The target was an HPr family phosphocarrier protein from Alphaproteobacteria.

Target sequence: MVLKCDLEIINEKGLHARASAKFVEIVEQHDSEVEVSFDGLTVAGDSIMGLLTLAASMGSIISLEIFGDDAKELKLALETLVAEKFYEES

Starting antibody, heavy chain (HC) and light chain (LC) variable regions: VH: QVQLQQPGAELVQPGTSVRLSCKASGYPFILYYMHWVKQRPGQGLEWIGEIFPILDKANYNEKFKTKATLTVDKSSSTAYMQLSSLTSEDSAVYYCTRRGIRGRALAYWGQGTLVTVSA VL: DIQMTQSPASLSASVGETVTITCRASGNIRNRLAWYQQKQGKSPQLLVYNAKNLADGVPSRFSGSESGTQYSLKINSLQPEDFGSYYCQHSSGSRWTFGSGTKLELK

Here is the predicted structure of the unmutated complex.
Amino acid sequence: MVLKCDLEIINEKGLHARASAKFVEIVEQHDSEVEVSFDGLTVAGDSIMGLLTLAASMGSIISLEIFGDDAKELKLALETLVAEKFYEES
Amino acid sequence: QVQLQQPGAELVQPGTSVRLSCKASGYPFILYYMHWVKQRPGQGLEWIGEIFPILDKANYNEKFKTKATLTVDKSSSTAYMQLSSLTSEDSAVYYCTRRGIRGRALAYWGQGTLVTVSA
Amino acid sequence: DIQMTQSPASLSASVGETVTITCRASGNIRNRLAWYQQKQGKSPQLLVYNAKNLADGVPSRFSGSESGTQYSLKINSLQPEDFGSYYCQHSSGSRWTFGSGTKLELK
Repeated sequence: MVLKCDLEIINEKGLHARASAKFVEIVEQHDSEVEVSFDGLTVAGDSIMGLLTLAASMGSIISLEIFGDDAKELKLALETLVAEKFYEES
Repeated sequence: QVQLQQPGAELVQPGTSVRLSCKASGYPFILYYMHWVKQRPGQGLEWIGEIFPILDKANYNEKFKTKATLTVDKSSSTAYMQLSSLTSEDSAVYYCTRRGIRGRALAYWGQGTLVTVSA
Repeated sequence: DIQMTQSPASLSASVGETVTITCRASGNIRNRLAWYQQKQGKSPQLLVYNAKNLADGVPSRFSGSESGTQYSLKINSLQPEDFGSYYCQHSSGSRWTFGSGTKLELK
């Protein structure tokens, strides 16, 4: 199963080290793979350094492609994480 | 600090039902599967099922599909398992457990609830 | 369904010995295998995930390895706190299976 979605980054610090680590934590719990694209660059969703390379700041729209048996569950978890500002206060 | 808090014991009568609780703290409850595991005295671990709180969707070991019902209360970050039609074979310790931060492994465990079904 | 065969069922050893516990999968599980330790009266604790990776805080005398469909947990130089039960566990999709367990007892 392959799912696609776009997520807007809404936390002030964007996809910085702590946010990227939380993103990777969710991905690694699932039996699916994620590719994340921003500004013409595509990285693995299980790579903190890859995610940092995107330099996706507040207001950036990142594109996800999710593949695997539990892709629906992973998509919902990542959508929630980003919508909750990576559980950061701002 | 991830914590899964379970009551220590339940004494119940055959033929009745019991609902076991697992109160979670220290993490975003709705983003993580909660699992339940049975262990009879002196015996091994048996996986009962899992629930994903965002979807309120449970998946069960076929052996337990008619015995156990998994639910969550998102507002209190609490997972529940109801065991129905209790028999002496249901006497066991029941653990709630959450997946770890890496891999598909059960890294965080409650202390377990000892269910005793009186004869 | 993938079946996991864990052996031995019990093992007696002395402090300072090295022991190996195995789980064999009936098919390819792509290293989706974990090892757990359970001391008497306590909850299980994760030792190894993804066949070879030590969980945080686990002493380096524990190691996981794989060869084909056989997975091993090795404990070098046993300590008094290592005695207890050990379980392997496989997961695929929404299916989770524990091995039957190995009781490691002081000789």

Everything that follows, the structures as well as the effects on binding, was computed by prediction and not measured at the bench.

The first candidate carried the mutation HC R102F, counting residues in order along each chain, and it was expected to reduce affinity. R102 sits in CDR-H3, where the arginine only grazed E28 of the target. With phenylalanine there, the prediction did not settle on a trustworthy placement, so the new contacts cannot be read. A plausible reason is that an acidic neighbor such as target E28 suits a positive charge better than a greasy ring.

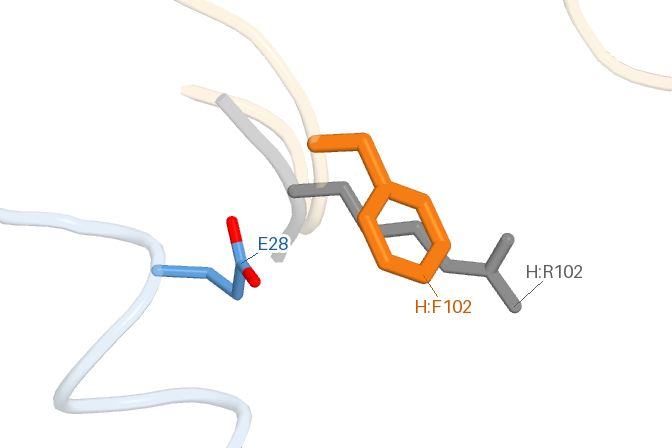
HC R102F beside target E28, with the old side chain in gray, the new one in orange and the target residue in blue. Here and below, any dashes link polar atoms that lie close in one sampled model; only those that persist from model to model count as bonds in the text.

Next came HC L55M, in CDR-H2, and this mutation was expected to enhance affinity. The original leucine rested against target E73 and L76. The methionine kept E73 but no longer made a clear contact with L76, while nearby HC I54 moved its packing from target A77 to T80. That is a trade more than a gain, and the contacts alone do not explain the benefit. HC L55M joined the running best.

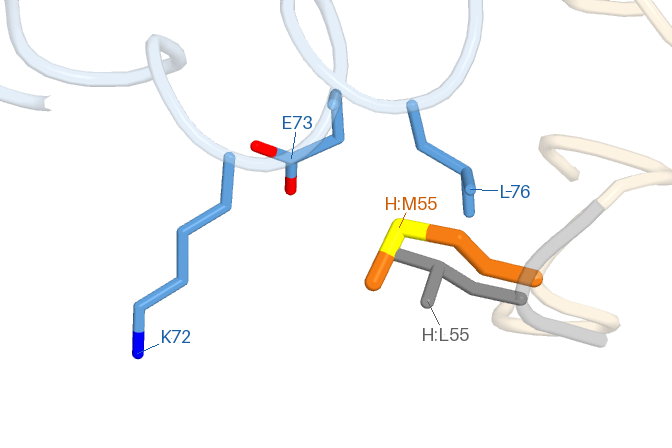
HC L55M, with target K72, E73 and L76.

The candidate after that tested HC Y32V in CDR-H1, and was predicted to be harmful. In the running best, Y32 hydrogen-bonded to target E25 and packed against E25, I26 and Q29. Valine kept only a faint touch on Q29, and neighboring HC L31 lost its packing on I26. Valine is smaller and has no polar group, so it probably could not replace either the tyrosine's reach or its hydrogen bond. The running best stayed as it was.

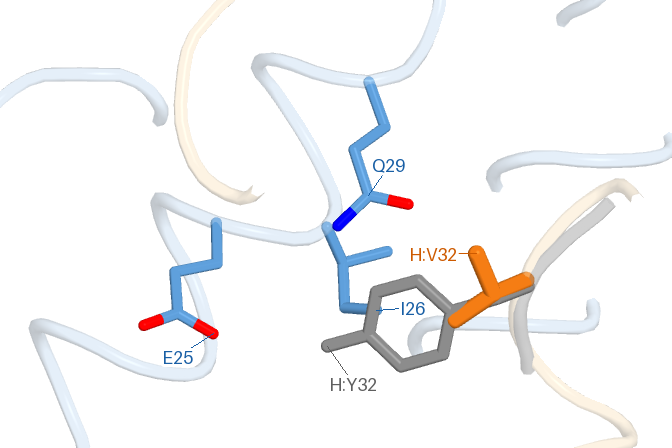
HC Y32V, with target E25, I26 and Q29.

On the light chain, LC G93K in CDR-L3 was expected to reduce affinity. G93 had used its own backbone to hydrogen-bond to target D31. The lysine gave that up and lay against D69 instead, and the salt bridge between LC R32 and target D31 disappeared too. Two new hydrogen bonds formed from CDR-H3, from HC R99 to the backbone of E28 and from the backbone of HC G100 to Q29, but they did not rescue the candidate. The likeliest reading is that the long side chain disturbed the light chain's hold on D31. The mutation was dropped.

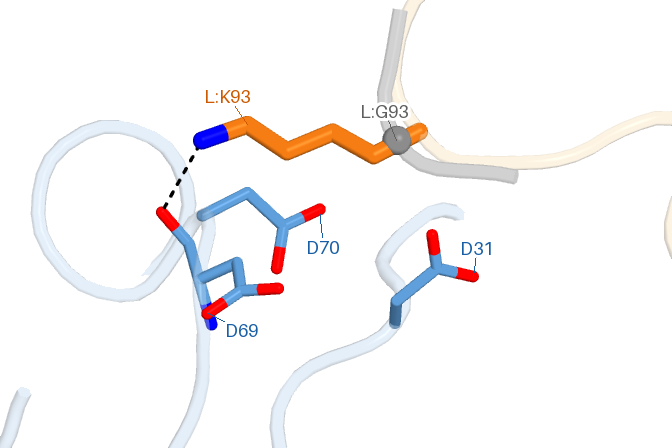
LC G93K, with target D31, D69 and D70.

HC L31R, back in CDR-H1, was predicted to be severely harmful. L31 was among the best-buried residues of the binder, packed against target I26, A77, T80, L81 and Y87. With arginine, no reliable placement emerged. Putting a charge into a largely nonpolar pocket is costly, which probably accounts for much of the damage. Leucine was kept.

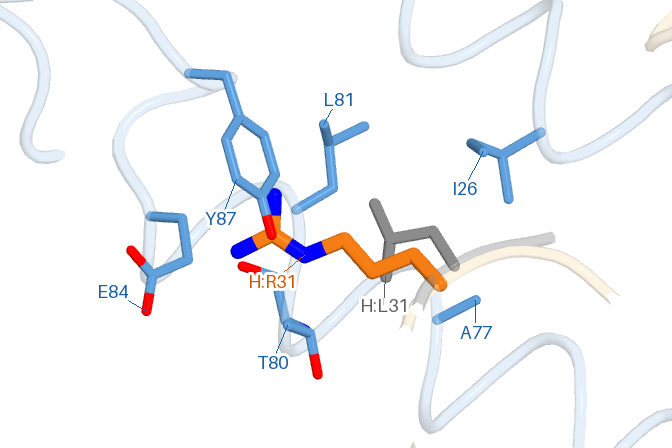
HC L31R laid onto the earlier design's pose, with target I26, A77, T80, L81, E84 and Y87.

Then HC R98S, at the start of CDR-H3, which was predicted to be harmless, with affinity about unchanged. R98 had only brushed target Q29, and the serine reached nothing steadily. Around it, HC G100 and HC R104 each gained a hydrogen bond at Q29, while HC Y32 lost its packing on E25. A residue doing so little could probably be shortened at little cost. With no advantage to show, the mutation was not carried forward.

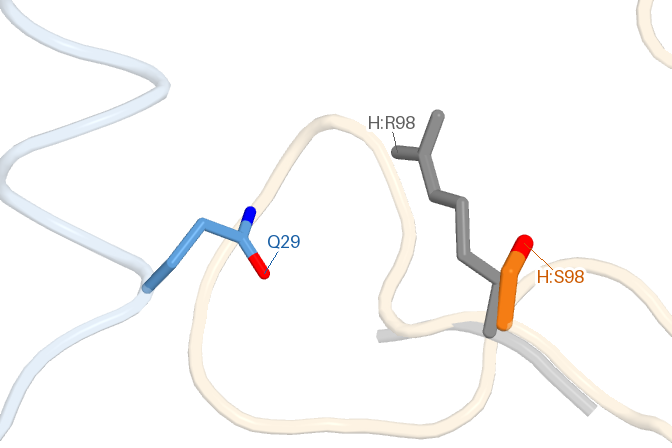
HC R98S, with target Q29.

HC Y32F returned to a position already seen, and was expected to reduce affinity. This was a cleaner test than valine, because phenylalanine kept the ring and all the packing on target E25, I26 and Q29. What vanished was the hydrogen bond to E25. Since the two side chains differ only by a hydroxyl group, that lost bond is the natural suspect. Tyrosine stayed in the running best.

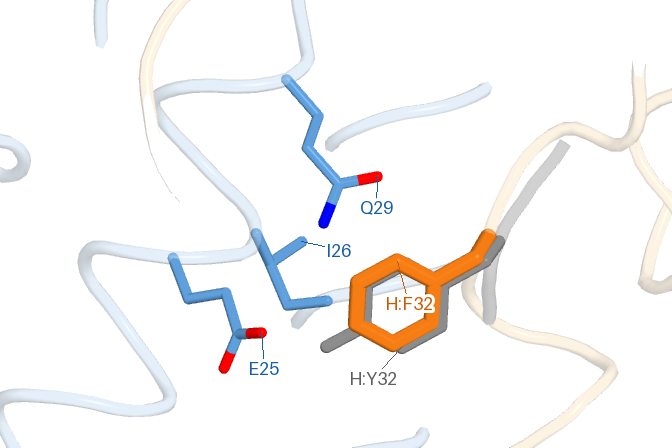
HC Y32F, with target E25, I26 and Q29.

With HC F52N we moved to CDR-H2, and the mutation was predicted to be severely harmful. F52 packed against target E73. The asparagine candidate had no dependable placement, so we cannot say what it touched. Asparagine is smaller and polar, and lacks the aromatic ring; any of these could have mattered. The running best did not change.

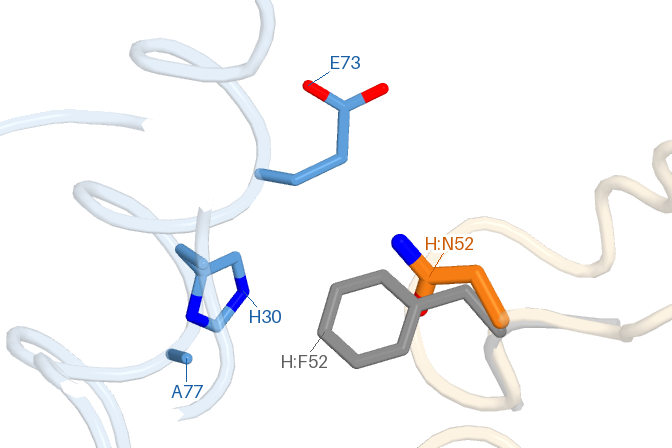
HC F52N, with target H30, E73 and A77.

HC F52L helped narrow that down, and it too was expected to reduce affinity greatly. Leucine is nonpolar, like phenylalanine, yet again the prediction found no placement to trust. Greasiness alone therefore seems not to be enough at this position, and the flat, bulky aromatic ring looks like the feature that counts. Phenylalanine stayed.

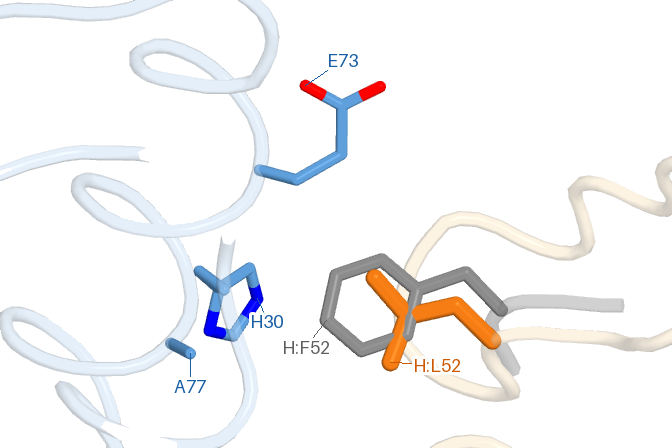
HC F52L, with target H30, E73 and A77.

Now HC Y33K, in CDR-H1, which was predicted to be harmful. On paper it looks attractive: Y33 made only light contact with target H30 and E73, and the lysine formed a salt bridge with E73. The backbone of HC G100 also gained a hydrogen bond to Q29. On the other side of the interface, however, LC R32 lost its salt bridge with target D31. HC K57 was already paired with E73 in the starting design, so a second positive charge there may have added little. The mutation was set aside.

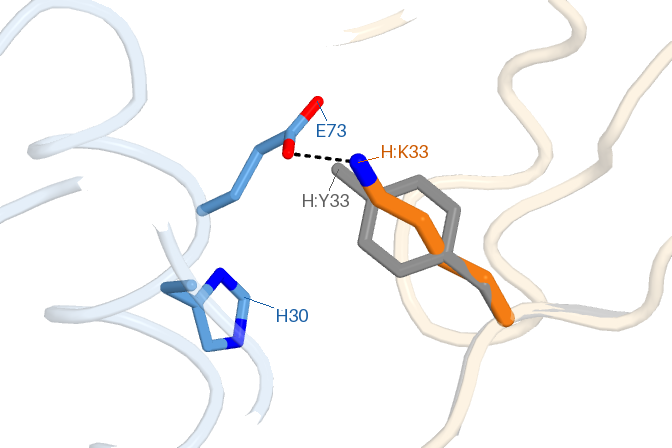
HC Y33K, with target H30 and E73.

HC L31A asked whether a small nonpolar residue could do leucine's job, and it was expected to reduce affinity greatly. As with arginine, no reliable placement came out. Alanine brings no charge, so here the likely fault is size: it is too short to fill the space among target I26, A77, T80, L81 and Y87. The running best kept L31.

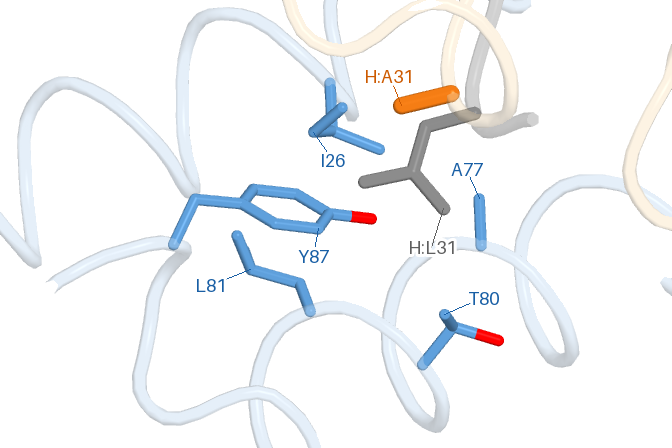
HC L31A, with target I26, A77, T80, L81 and Y87.

In CDR-H3, HC I101P was predicted to be helpful. Isoleucine packed against target E25, and so did the proline, with no other change in contacts to report. The contacts therefore do not explain the gain. Proline is stiffer than isoleucine and might steady the loop, but nothing here demonstrates that. This mutation joined HC L55M in the running best.

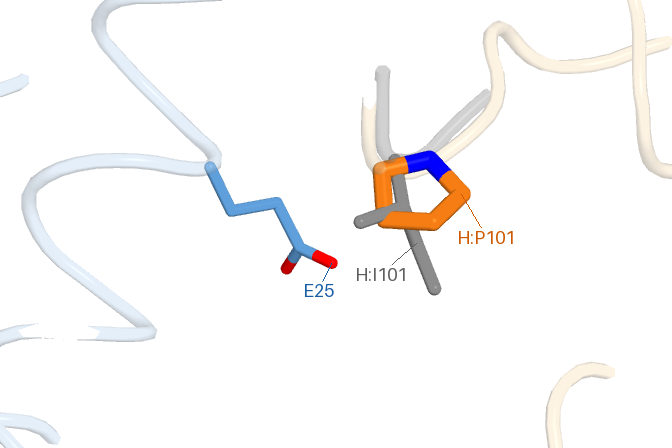
HC I101P, with target E25.

HC F52S was the third replacement at that position, and was expected to reduce affinity greatly. This time there was a placement to inspect. Serine barely reached target E73, HC I54 lost its packing on T80, and LC R32 lost both its packing and its salt bridge with D31. HC Y33 and HC R99 picked up new contacts, including a hydrogen bond from Y33 to D70, without making up the difference. Like asparagine and leucine, serine lacks the aromatic ring. F52 remained.

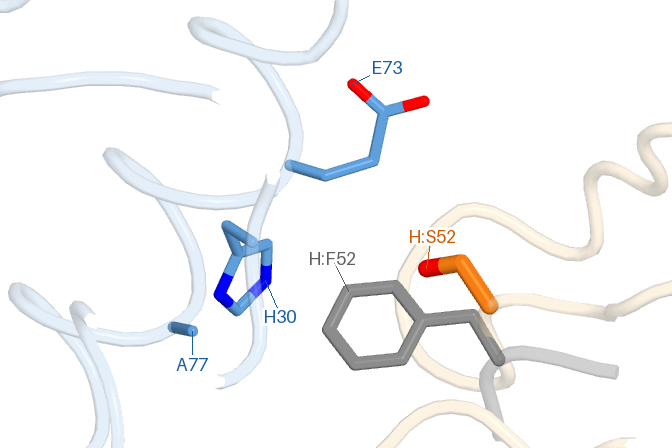
HC F52S, with target H30, E73 and A77.

HC R99K, a swap of one positive charge for another in CDR-H3, was expected to enhance affinity greatly. The arginine had hydrogen-bonded to the backbone of target Q29. The lysine instead hydrogen-bonded to the backbone of E25 and packed on E28 and Q29. The backbones of HC L31 and HC Y33 both gained hydrogen bonds to Q29, and Y33 packed there too. Some contacts went, among them L31 on I26 and P101 on E25. The shorter lysine probably let the binder settle differently around Q29. The mutation entered the running best.

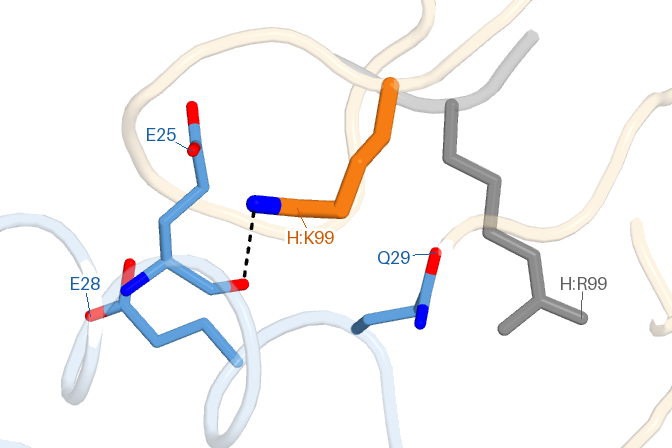
HC R99K, with target E25, E28 and Q29.

HC R102N revisited a residue whose role had grown, and was predicted to be harmful. In the new running best, R102 packed on target V24 and formed a salt bridge with E28. Asparagine merely touched E28, and the backbone hydrogen bonds from HC L31 and HC Y33 to Q29 were lost. Asparagine is uncharged and cannot form that salt bridge, which fits the decline. Arginine was retained.

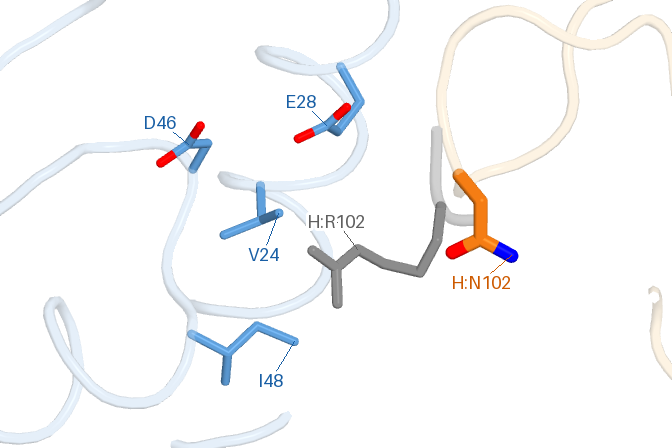
HC R102N, with target V24, E28, D46 and I48.

Finally, LC S92N in CDR-L3 was expected to reduce affinity greatly. Serine had only skimmed target D31, and asparagine made no steady contact. The larger changes were on the heavy chain, where L31 and Y33 again lost their backbone hydrogen bonds to Q29. Why so small a change in the light chain should matter so much is not clear from the contacts. The mutation was rejected.

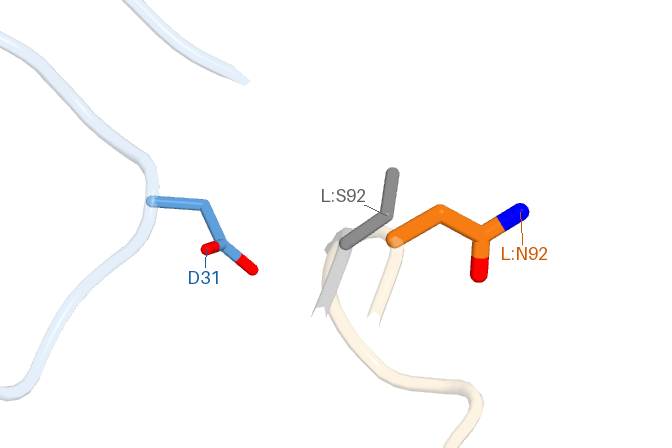
LC S92N, with target D31.

The overall best was therefore the starting antibody with HC L55M, I101P and R99K together, and it was expected to bind with much higher affinity than the start.

Final antibody: VH: QVQLQQPGAELVQPGTSVRLSCKASGYPFILYYMHWVKQRPGQGLEWIGEIFPIMDKANYNEKFKTKATLTVDKSSSTAYMQLSSLTSEDSAVYYCTRKGPRGRALAYWGQGTLVTVSA VL: DIQMTQSPASLSASVGETVTITCRASGNIRNRLAWYQQKQGKSPQLLVYNAKNLADGVPSRFSGSESGTQYSLKINSLQPEDFGSYYCQHSSGSRWTFGSGTKLELK

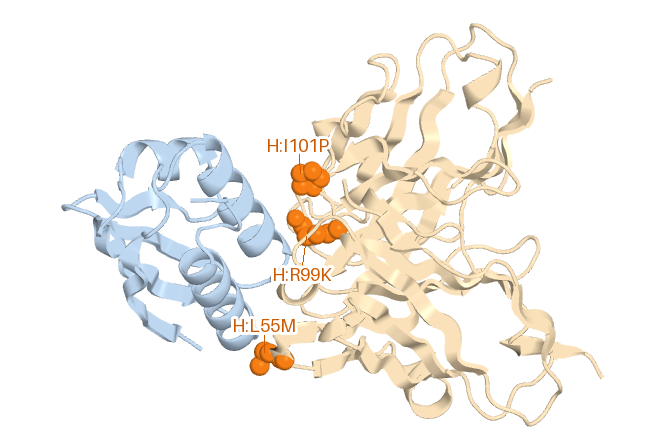
The whole final complex, target in pale blue and binder in pale orange, with the changed side chains, HC L55M, I101P and R99K, as orange spheres.

So what does this target seem to want? The predictions favor a nonpolar side chain of leucine's size at HC 31, set among target A77, T80, L81 and Y87; both alanine and arginine fared badly. At HC 32 they favor tyrosine, for its packing and its hydrogen bond to E25. At HC 52 they favor phenylalanine over asparagine, leucine or serine, so the aromatic ring is worth protecting.

In CDR-H3, lysine is favored at HC 99, near E25, E28 and Q29, and arginine at HC 102, facing acidic E28. Proline at HC 101 and methionine at HC 55 were also favored, for reasons the contacts leave open. HC 98 tolerated serine in an earlier version, but in the final design R98 forms a salt bridge with target E25, so that tolerance may no longer hold.

On the light chain, the predictions favor leaving G93 and S92 alone, and LC R32 pairs with acidic D31. The things to avoid are charge or lost bulk at HC 31, loss of the ring at HC 52, and a new salt bridge, like that of HC Y33K, bought at the expense of contacts elsewhere.